An aspartate stood out among the arginines and lysines of a helical patch on large ribosomal subunit protein bL17, from unclassified Elusimicrobiota. This patch was the target of an antibody Fv. Every structure and outcome here was predicted, and none was measured.

Target: MGRRQLGVTSSHRRALLRNMATSLFKHERIETTIAKAKELRPYAEKLITHAKKGERFMVRRQIHDKMVFEKLFDVLAPRYAQRPGGYTRILRLAPRLGDNATRGMIMLVS

Starting binder: VH: QVQLVQSGAEVKKPGSSVKVSCKAFGGTLSSFSISWVRQAPGQGLEWMGRIGALLGTTNYAQKFQGRVTLIADKSTNTAYMELSSLRSEDTAVYYCAGRIVISDEPGSYIWGQGTMVTVSS VL: DIQMTQSPSSLSASVGDRVTITCRASQGISDFLAWYQQKPEKAPKSLIYAADTLLSGVPSRFSGSGSGTDFTLTISSLQPEDFATYYCQQSADTPFTFGGGTKVEIK

Computed backbone of the complex, before any changes:
């Protein structure tokens, strides 16, 4: 049962990652589950790496929001030009009263 | 409300250099990506390069690589374009065009008024 | 470098005419295309970005279309203030090249 998620296709998962990456780049932090944050991290960091190399077509396939696309090249890529990797951080959020929350925050490092 | 104001016209001899300034008023230069575009008399627009003013990151057209230097001086709120080894073919109006790097309209440019550079012997 | 071929290089038209200007990229550029208007002795003015997105303050008679390699600027009913030169520019890859321009003249 843990080998496969019911009701989730690889196409659906990829669309989710694209949408979450767009939100992450737009807001620079998002709240989600820890599991989703861990899946998002390598995907988002790869997009920043493409932007650092000037690879606009590679990024455009994933980031359709025009403002976020240009932000990635004009703001985020320059911000991380001297950093070899590790552009994101994941923080576990405090549990709410009496629950076993799996919530976390993924954010861009400053 | 932001304006880009460029330095005045220049007459230069072949082999010399020119440095055109582009000063931001009503805003902070570091918020901009500044592009430089030239237009020879009676000709079209030619992209030369850009600079991100916060960190000074540059992209140059290969045609100008080695002859053009773009500078952003945050302390004077002024961007500069320096073009060396001038030739008569460099006679043109030089424009700076600024885009706010985080904007609701990412295609909106604010253009300077242009600077005529004449290269003649 | 990505070449941008603009046509026609000039055209004559009357007030009220529908004007169509085309721009072709030497390779696919997705929707990374902008249109500019330039009047004599003036700096260019941004009209459209991302192929079809009209900037604030630009009259609705201007529209853009296209994706990939073929793009069109349309002026649905030419006004006296629209007599100018129009340029396309791609932003898919540096250098961000311009088309050669289309001069729209009064007939």
């Amino acid at each position: 049962m843990g080998r496969r998620q019911l009701g989730v296709t690889s196409s659906h998962r990829r669309a989710l990652l694209r949408n979450m990456a767009t939100s992450l780049f737009k807001h620079e932090r998002i709240e989600t589950t820890i599991a989703k944050a861990k899946e998002l991290r390598p995907y988002a960091e790869k997009l920043i790496t493409h932007a650092k190399k000037g690879e606009r077509f590679m990024v455009r396939r994933q980031i359709h929001d025009k403002m976020v696309f240009e932000k990635l090249f004009d703001v985020l890529a320059p911000r991380y030009a001297q950093r070899p990797g590790g552009y994101t951080r994941i923080l576990r959020l405090a549990p709410r009263l009496g629950d076993n929350a799996t919530r976390g925050m993924i954010m861009l490092v400053s | 409300q932001v304006q880009l104001v460029q330095s005045g016209a220049e007459v230069k001899k072949p082999g010399s250099s020119v440095k055109v300034s582009c000063k931001a008023f009503g805003g902070t230069l570091s918020s901009f990506s500044i592009s430089w575009v030239r237009q020879a008399p009676g000709q079209g627009l030619e992209w030369m390069g850009r600079i991100g003013a916060l960190l000074g990151t540059t992209n140059y057209a290969q045609k100008f690589q080695g002859r053009v230097t773009l500078i952003a001086d945050k302390s004077t709120n002024t961007a500069y374009m320096e073009l060396s080894s001038l030739r008569s073919e460099d006679t043109a109006v030089y424009y700076c065009a600024g885009r706010i790097v985080i904007s609701d309209e990412p295609g909106s440019y604010i253009w300077g008024q242009g600077t005529m550079v004449t290269v003649s012997s | 470098d990505i070449q941008m071929t603009q046509s026609p290089s000039s055209l004559s038209a009357s007030v009220g005419d529908r004007v169509t200007i085309t721009c072709r990229a030497s390779q696919g550029i997705s929707d990374f295309l902008a249109w500019y208007q330039q009047k004599p002795e003036k700096a260019p003015k941004s009209l459209i970005y991302a192929a079809d997105t009209l900037l604030s303050g630009v009259p609705s008679r201007f529209s853009g279309s296209g994706s990939g390699t073929d793009f069109t600027l349309t002026i649905s009913s030419l006004q006296p203030e629209d007599f100018a030169t129009y340029y396309c520019q791609q932003s898919a890859d540096t250098p961000f090249t311009f088309g050669g321009g289309t001069k729209v003249e009064i007939k």

The prefixes H: and L: mark the binder's heavy and light chains, and unprefixed residues belong to the target. Numbering is sequential along each chain, and "the template" means the best design so far.

At the start, that aspartate, D74, formed a salt bridge with H:R99. H:V101 and H:I102 lay against V75, while L:D31 paired with R60.

## Variant 1: CDR-L1

L:S30A and L:F32G produced looser predicted binding than the starting design. L:F32 had rested on R60 and F69, whereas L:S30 only grazed the target. Losing the ring may have mattered, but no reliable pose emerged to separate the replacements.

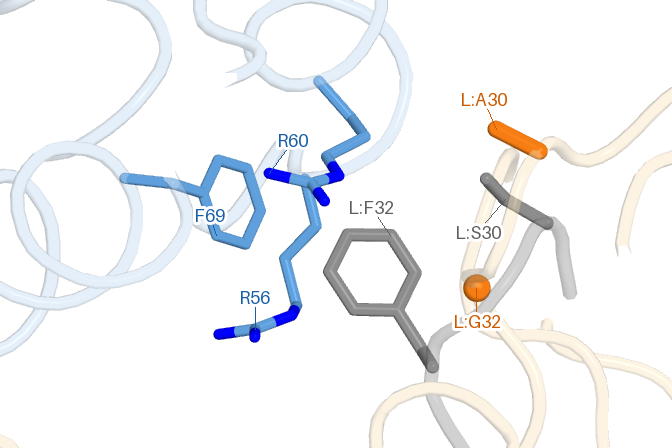
L:F32G and L:S30A are shown with R56, R60 and F69, with old side chains gray, new ones orange and target residues blue. In every panel, a dashed line is a polar contact in that particular model; only those that persist from model to model count as bonds in the text.

## Variant 2: CDR-H2

The H:L55Y variant was expected to bind far more tightly than the template. Leucine had touched P78, while tyrosine spanned V75, P78 and R79, and H:I102 gained contact with K71. The broad ring probably covered more of this patch's nonpolar surface. This became the template.

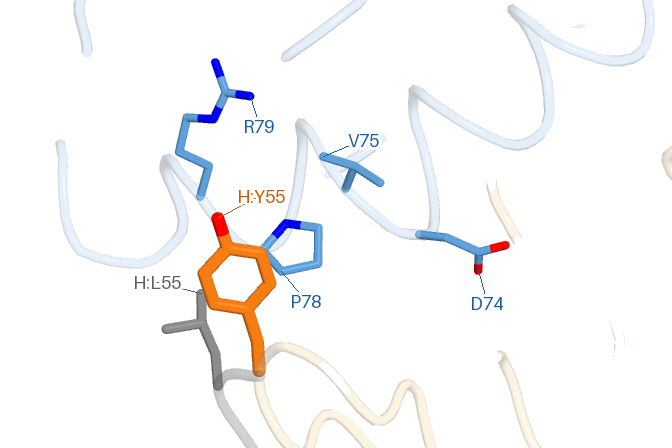
H:L55Y is shown with D74, V75, P78 and R79.

## Variant 3: Charges in both chains

With H:R50F, H:R99K, L:D31N and L:Y49R, predicted binding was far worse. In the template, both arginines had paired with D74, H:R99 also with E70, and L:D31 with R60, while framework residue L:Y49 touched K66. Disturbing several salt bridges was a plausible cause, although the variant could not be placed confidently.

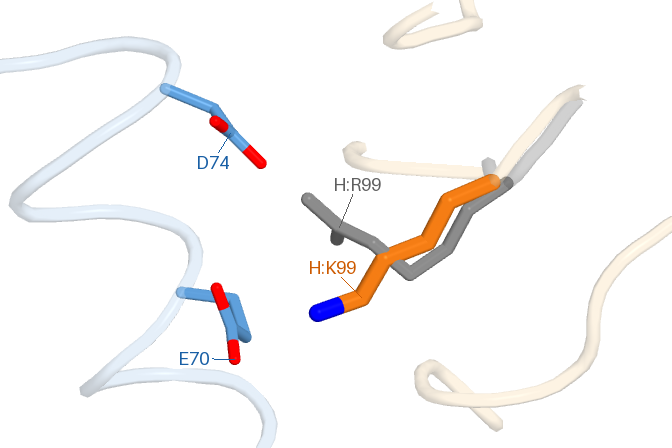
H:R99K is overlaid on the template's pose beside E70 and D74.

## Variant 4: The light chain

L:S30D, L:F32Y, L:Y49R and L:A50S gave looser computed binding than the template. The new L:D30 paired with R60, and L:D31 switched from R60 to K66. L:Y32 lacked phenylalanine's contacts with R56 and F57. L:S50 still touched K66, but L:R49 did not, perhaps through charge repulsion.

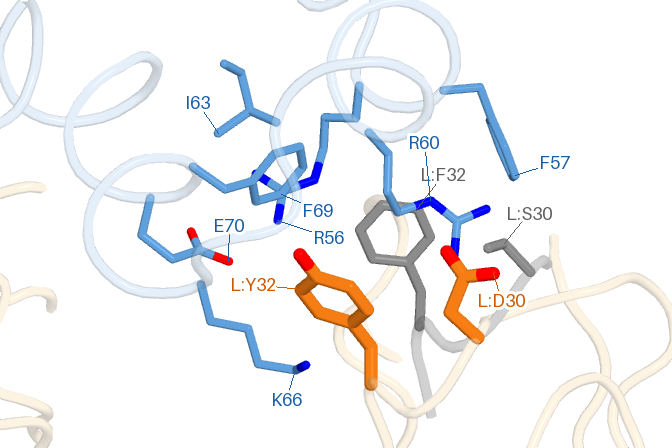
L:F32Y and L:S30D are shown with R56, F57, R60, K66 and F69.

## Variant 5: Heavy loops and light framework

H:S33N, H:Y55L, H:P106F and L:Y49W were expected to weaken binding greatly. The pose shifted: H:N33 hydrogen-bonded to D74, H:R50 lost its bridge there, and H:F106 met M67 and E70 but left K66. The restored leucine merely brushed A81, so undoing the earlier tyrosine gain probably contributed.

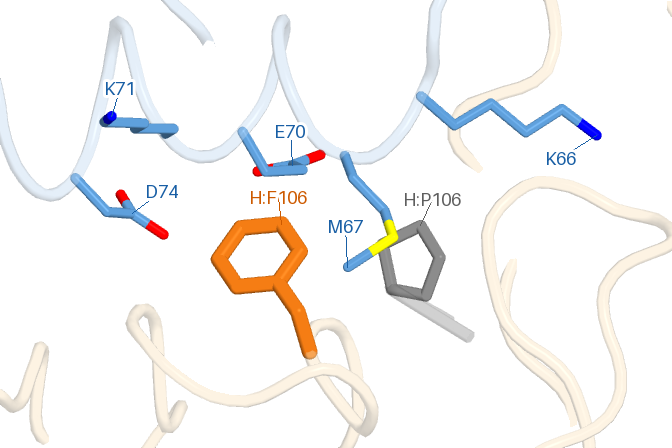
H:P106F is shown with K66, M67 and E70.

## Variant 6: CDR-H3 and the light chain

For H:I102G, L:S30T, L:Y49V and L:S91D, the prediction was worse binding. Glycine gave up isoleucine's contacts with K71 and V75, and both H:R99 and H:V101 let go of D74. In CDR-L3, L:D91 paired with K66 but sat near E70, whose like charge may have offset that attraction.

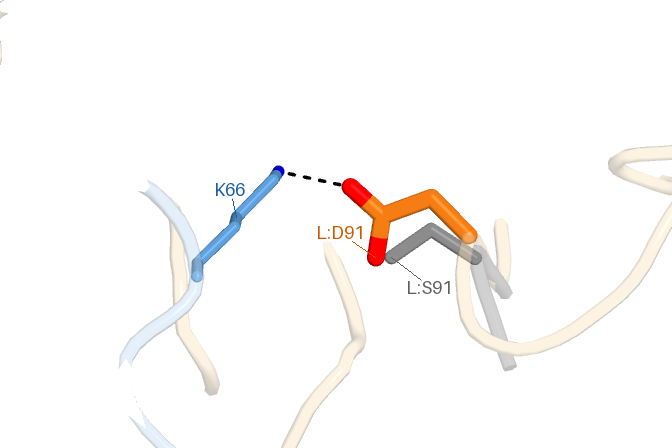
L:S91D is shown with K66, with the old binder overlaid on the new pose.

## Variant 7: CDR-H3 and light loops

H:R99K, H:S103D, L:D31N and L:A92T produced far looser predicted binding, with no dependable pose. H:S103 had skimmed M67, and L:A92 had touched F57. The other two replacements also occurred in variant 3, suggesting that the original salt bridges mattered, though neither was tested alone. Lysine keeps arginine's charge but offers fewer hydrogen bonds.

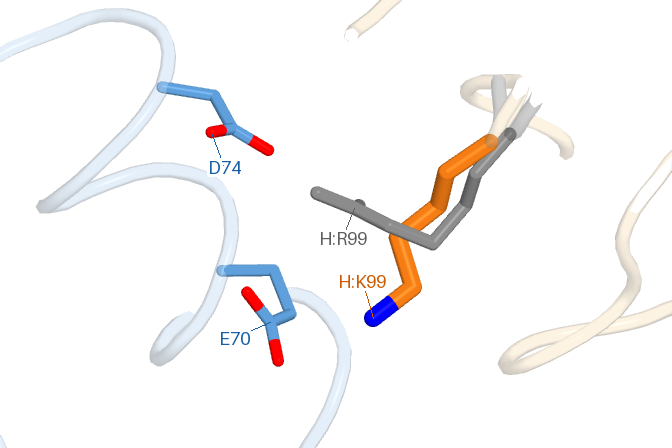
H:R99K is superimposed on the template's pose near E70 and D74.

## Variant 8: CDR-H1 and CDR-L3

The variant with H:S33V and L:D93R was expected to bind more tightly, and it became the template. Valine settled against D74, which serine had scarcely reached, while neither L:D93 nor L:R93 held a steady contact. The bridges from H:R50 to D74 and H:R99 to E70 disappeared, so the contacts explained the gain only partly.

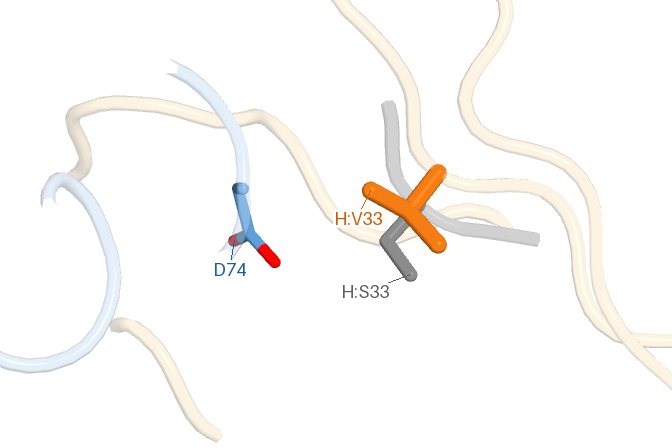
H:S33V is shown with D74.

## Variant 9: Two acidic side chains

With H:V101D and L:S30E, modelled binding was far worse. H:V101 had lain against D74 and V75, and L:S30 against F57. The new pose was uncertain, but an aspartate beside D74 could have repelled it while removing nonpolar contact.

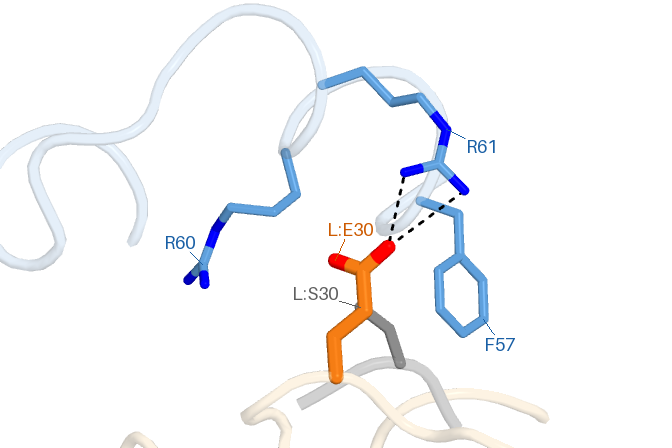
L:S30E is shown with F57, R60 and R61.

## Variant 10: CDR-H2 and CDR-L2

H:R50I, H:Y55K, H:T57E and L:T53D gave much looser computed binding and no trustworthy pose. H:R50 and H:T57 had made only glancing contacts. Likelier causes were losing the tyrosine over P78 and R79, or altering the hydrogen bond from L:T53 to K66.

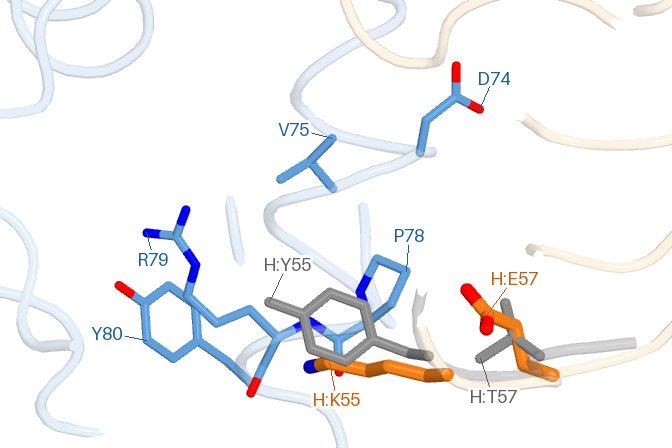
H:Y55K and H:T57E are overlaid on the template's pose near V75, P78 and R79.

## Variant 11: CDR-H3 and CDR-L3

The variant with H:I102L and L:P95S was expected to bind about as tightly as the template, which was retained. Leucine kept K71 and traded V75 for M67, plausibly an even hydrophobic exchange. H:R99 regained E70, H:V101 lost V75, and neither L:P95 nor L:S95 steadily touched the target.

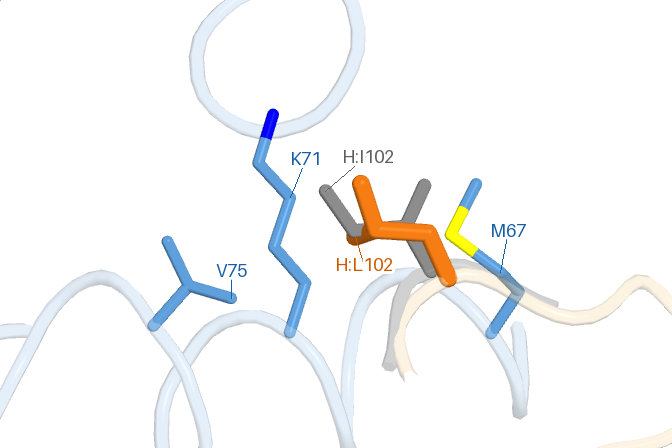
H:I102L is shown with M67, K71 and V75.

## Variant 12: Four loops

For H:R50S, H:I102W, L:F32S and L:A92K, the prediction was far worse binding. Tryptophan may have crowded K71 and V75, and lysine added positive charge near F57, which has basic neighbours. The ring touching R56, F57, R60 and F69 also went. Without a reliable pose, the cause remained open.

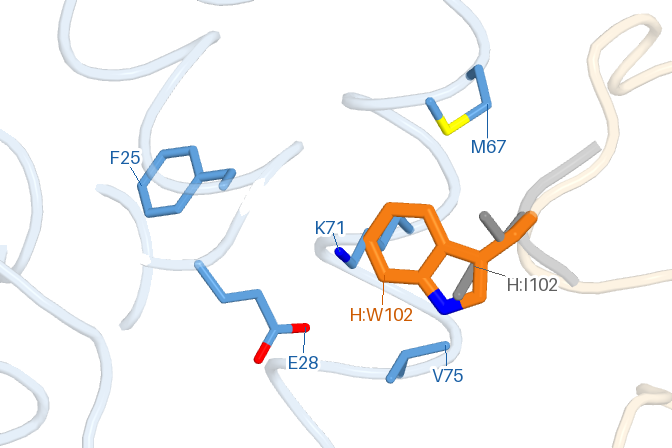
H:I102W is overlaid on the template's pose beside M67, K71 and V75.

## Variant 13: Heavy loops and CDR-L1

H:S31N, H:I102L, H:S108R and L:F32S produced tighter predicted binding, and all were carried forward. H:L102 kept K71 and V75, H:R99 regained its bridge to E70, and L:F96 met R56. Yet H:N31 and H:R108 made no steady contact, L:S32 only grazed R60, and some heavy-chain packing was lost. The contacts did not clearly explain the gain, but the L:F32 ring appeared dispensable here.

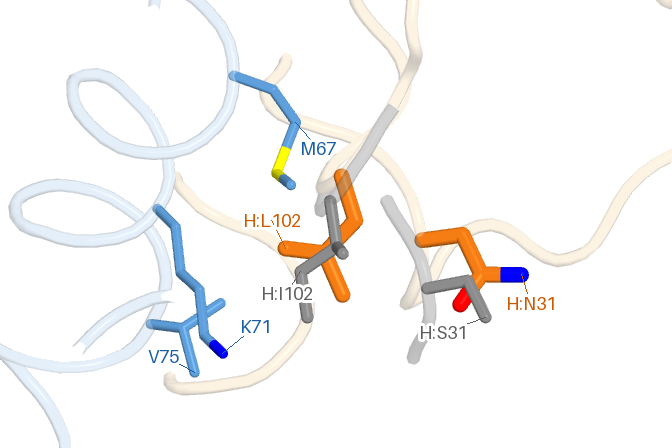
H:I102L and H:S31N are shown with M67, K71 and V75.

## Variant 14: Tryptophans and a glutamine

H:R50W, H:P106Q, L:I29W and L:A50W were expected to weaken binding greatly. L:W50 spread across R60, K66, F69 and E70, and L:W29 met F57, while H:W50 found no steady partner. K66 lost its packing with H:P106 and L:Y49 and its hydrogen bond with L:T53. The added bulk may have displaced better-fitting contacts.

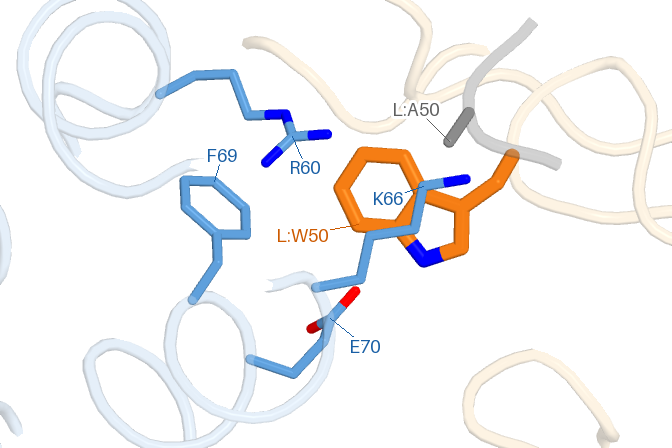
L:A50W is shown with R60, K66, F69 and E70.

## Variant 15: Uncharged replacements

With H:V33Y, H:Y55F, L:S30T and L:S91L, modelled binding was far worse, and the pose was unresolved. The replacements added bulk near D74, removed the hydroxyl from the ring on P78, and altered residues that had touched F57 and made a backbone hydrogen bond with R56. Their effects could not be separated.

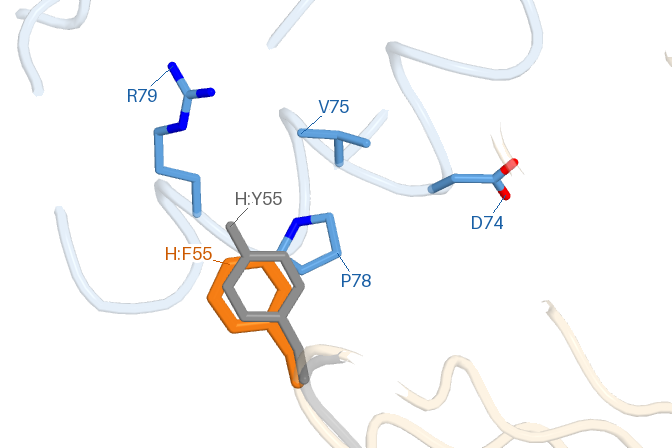
H:Y55F is overlaid on the template's pose near V75, P78 and R79.

## Variant 16: CDR-H3

H:V101R alone produced far looser predicted binding than the template. Valine had rested against D74, and although arginine might have paired with that acid, no convincing pose emerged. Together with variant 9, this suggested a need for a compact, uncharged side chain.

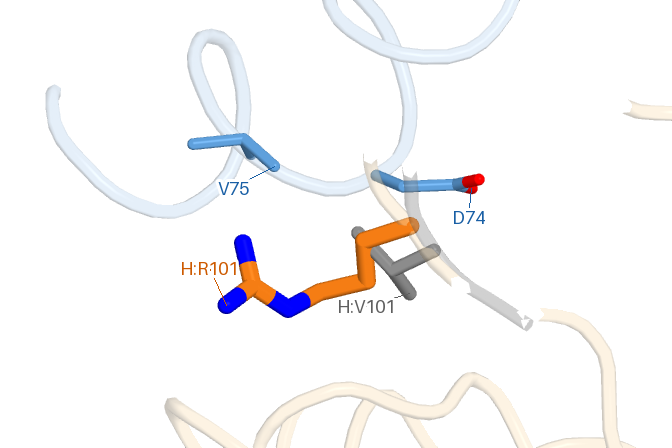
H:V101R is shown with D74 and V75.

## What the predictions favored

Variant 13 was best overall, predicted to bind far better than the start, with moderate confidence in its interface. It carried H:S31N, H:S33V, H:L55Y, H:I102L, H:S108R, L:F32S and L:D93R.

Final binder: VH: QVQLVQSGAEVKKPGSSVKVSCKAFGGTLSNFVISWVRQAPGQGLEWMGRIGALYGTTNYAQKFQGRVTLIADKSTNTAYMELSSLRSEDTAVYYCAGRIVLSDEPGRYIWGQGTMVTVSS VL: DIQMTQSPSSLSASVGDRVTITCRASQGISDSLAWYQQKPEKAPKSLIYAADTLLSGVPSRFSGSGSGTDFTLTISSLQPEDFATYYCQQSARTPFTFGGGTKVEIK

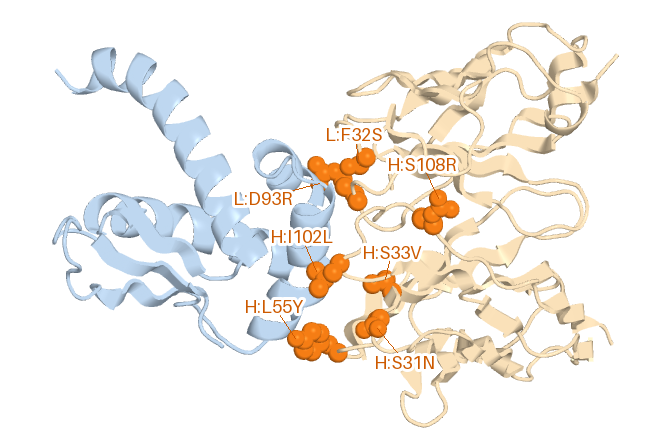
The final complex is shown with the target pale blue, the binder pale orange and side chains changed from the start as orange spheres.

The clearest predicted preferences, each isolated by a single replacement, were tyrosine over leucine at H:55, against P78, and valine over arginine at H:101, beside D74. Grouped replacements more tentatively favored arginine at H:99 for E70 and D74, isoleucine or leucine at H:102 for K71 and V75, and aspartate at L:31 for R60. Around K66, the favored design kept the packing of H:P106, L:Y49 and the small L:A50, plus a hydrogen bond from L:T53.

The predictions argued against charge at H:101, glycine or tryptophan at H:102, extra bulk around K66, and disturbing several salt bridges at once.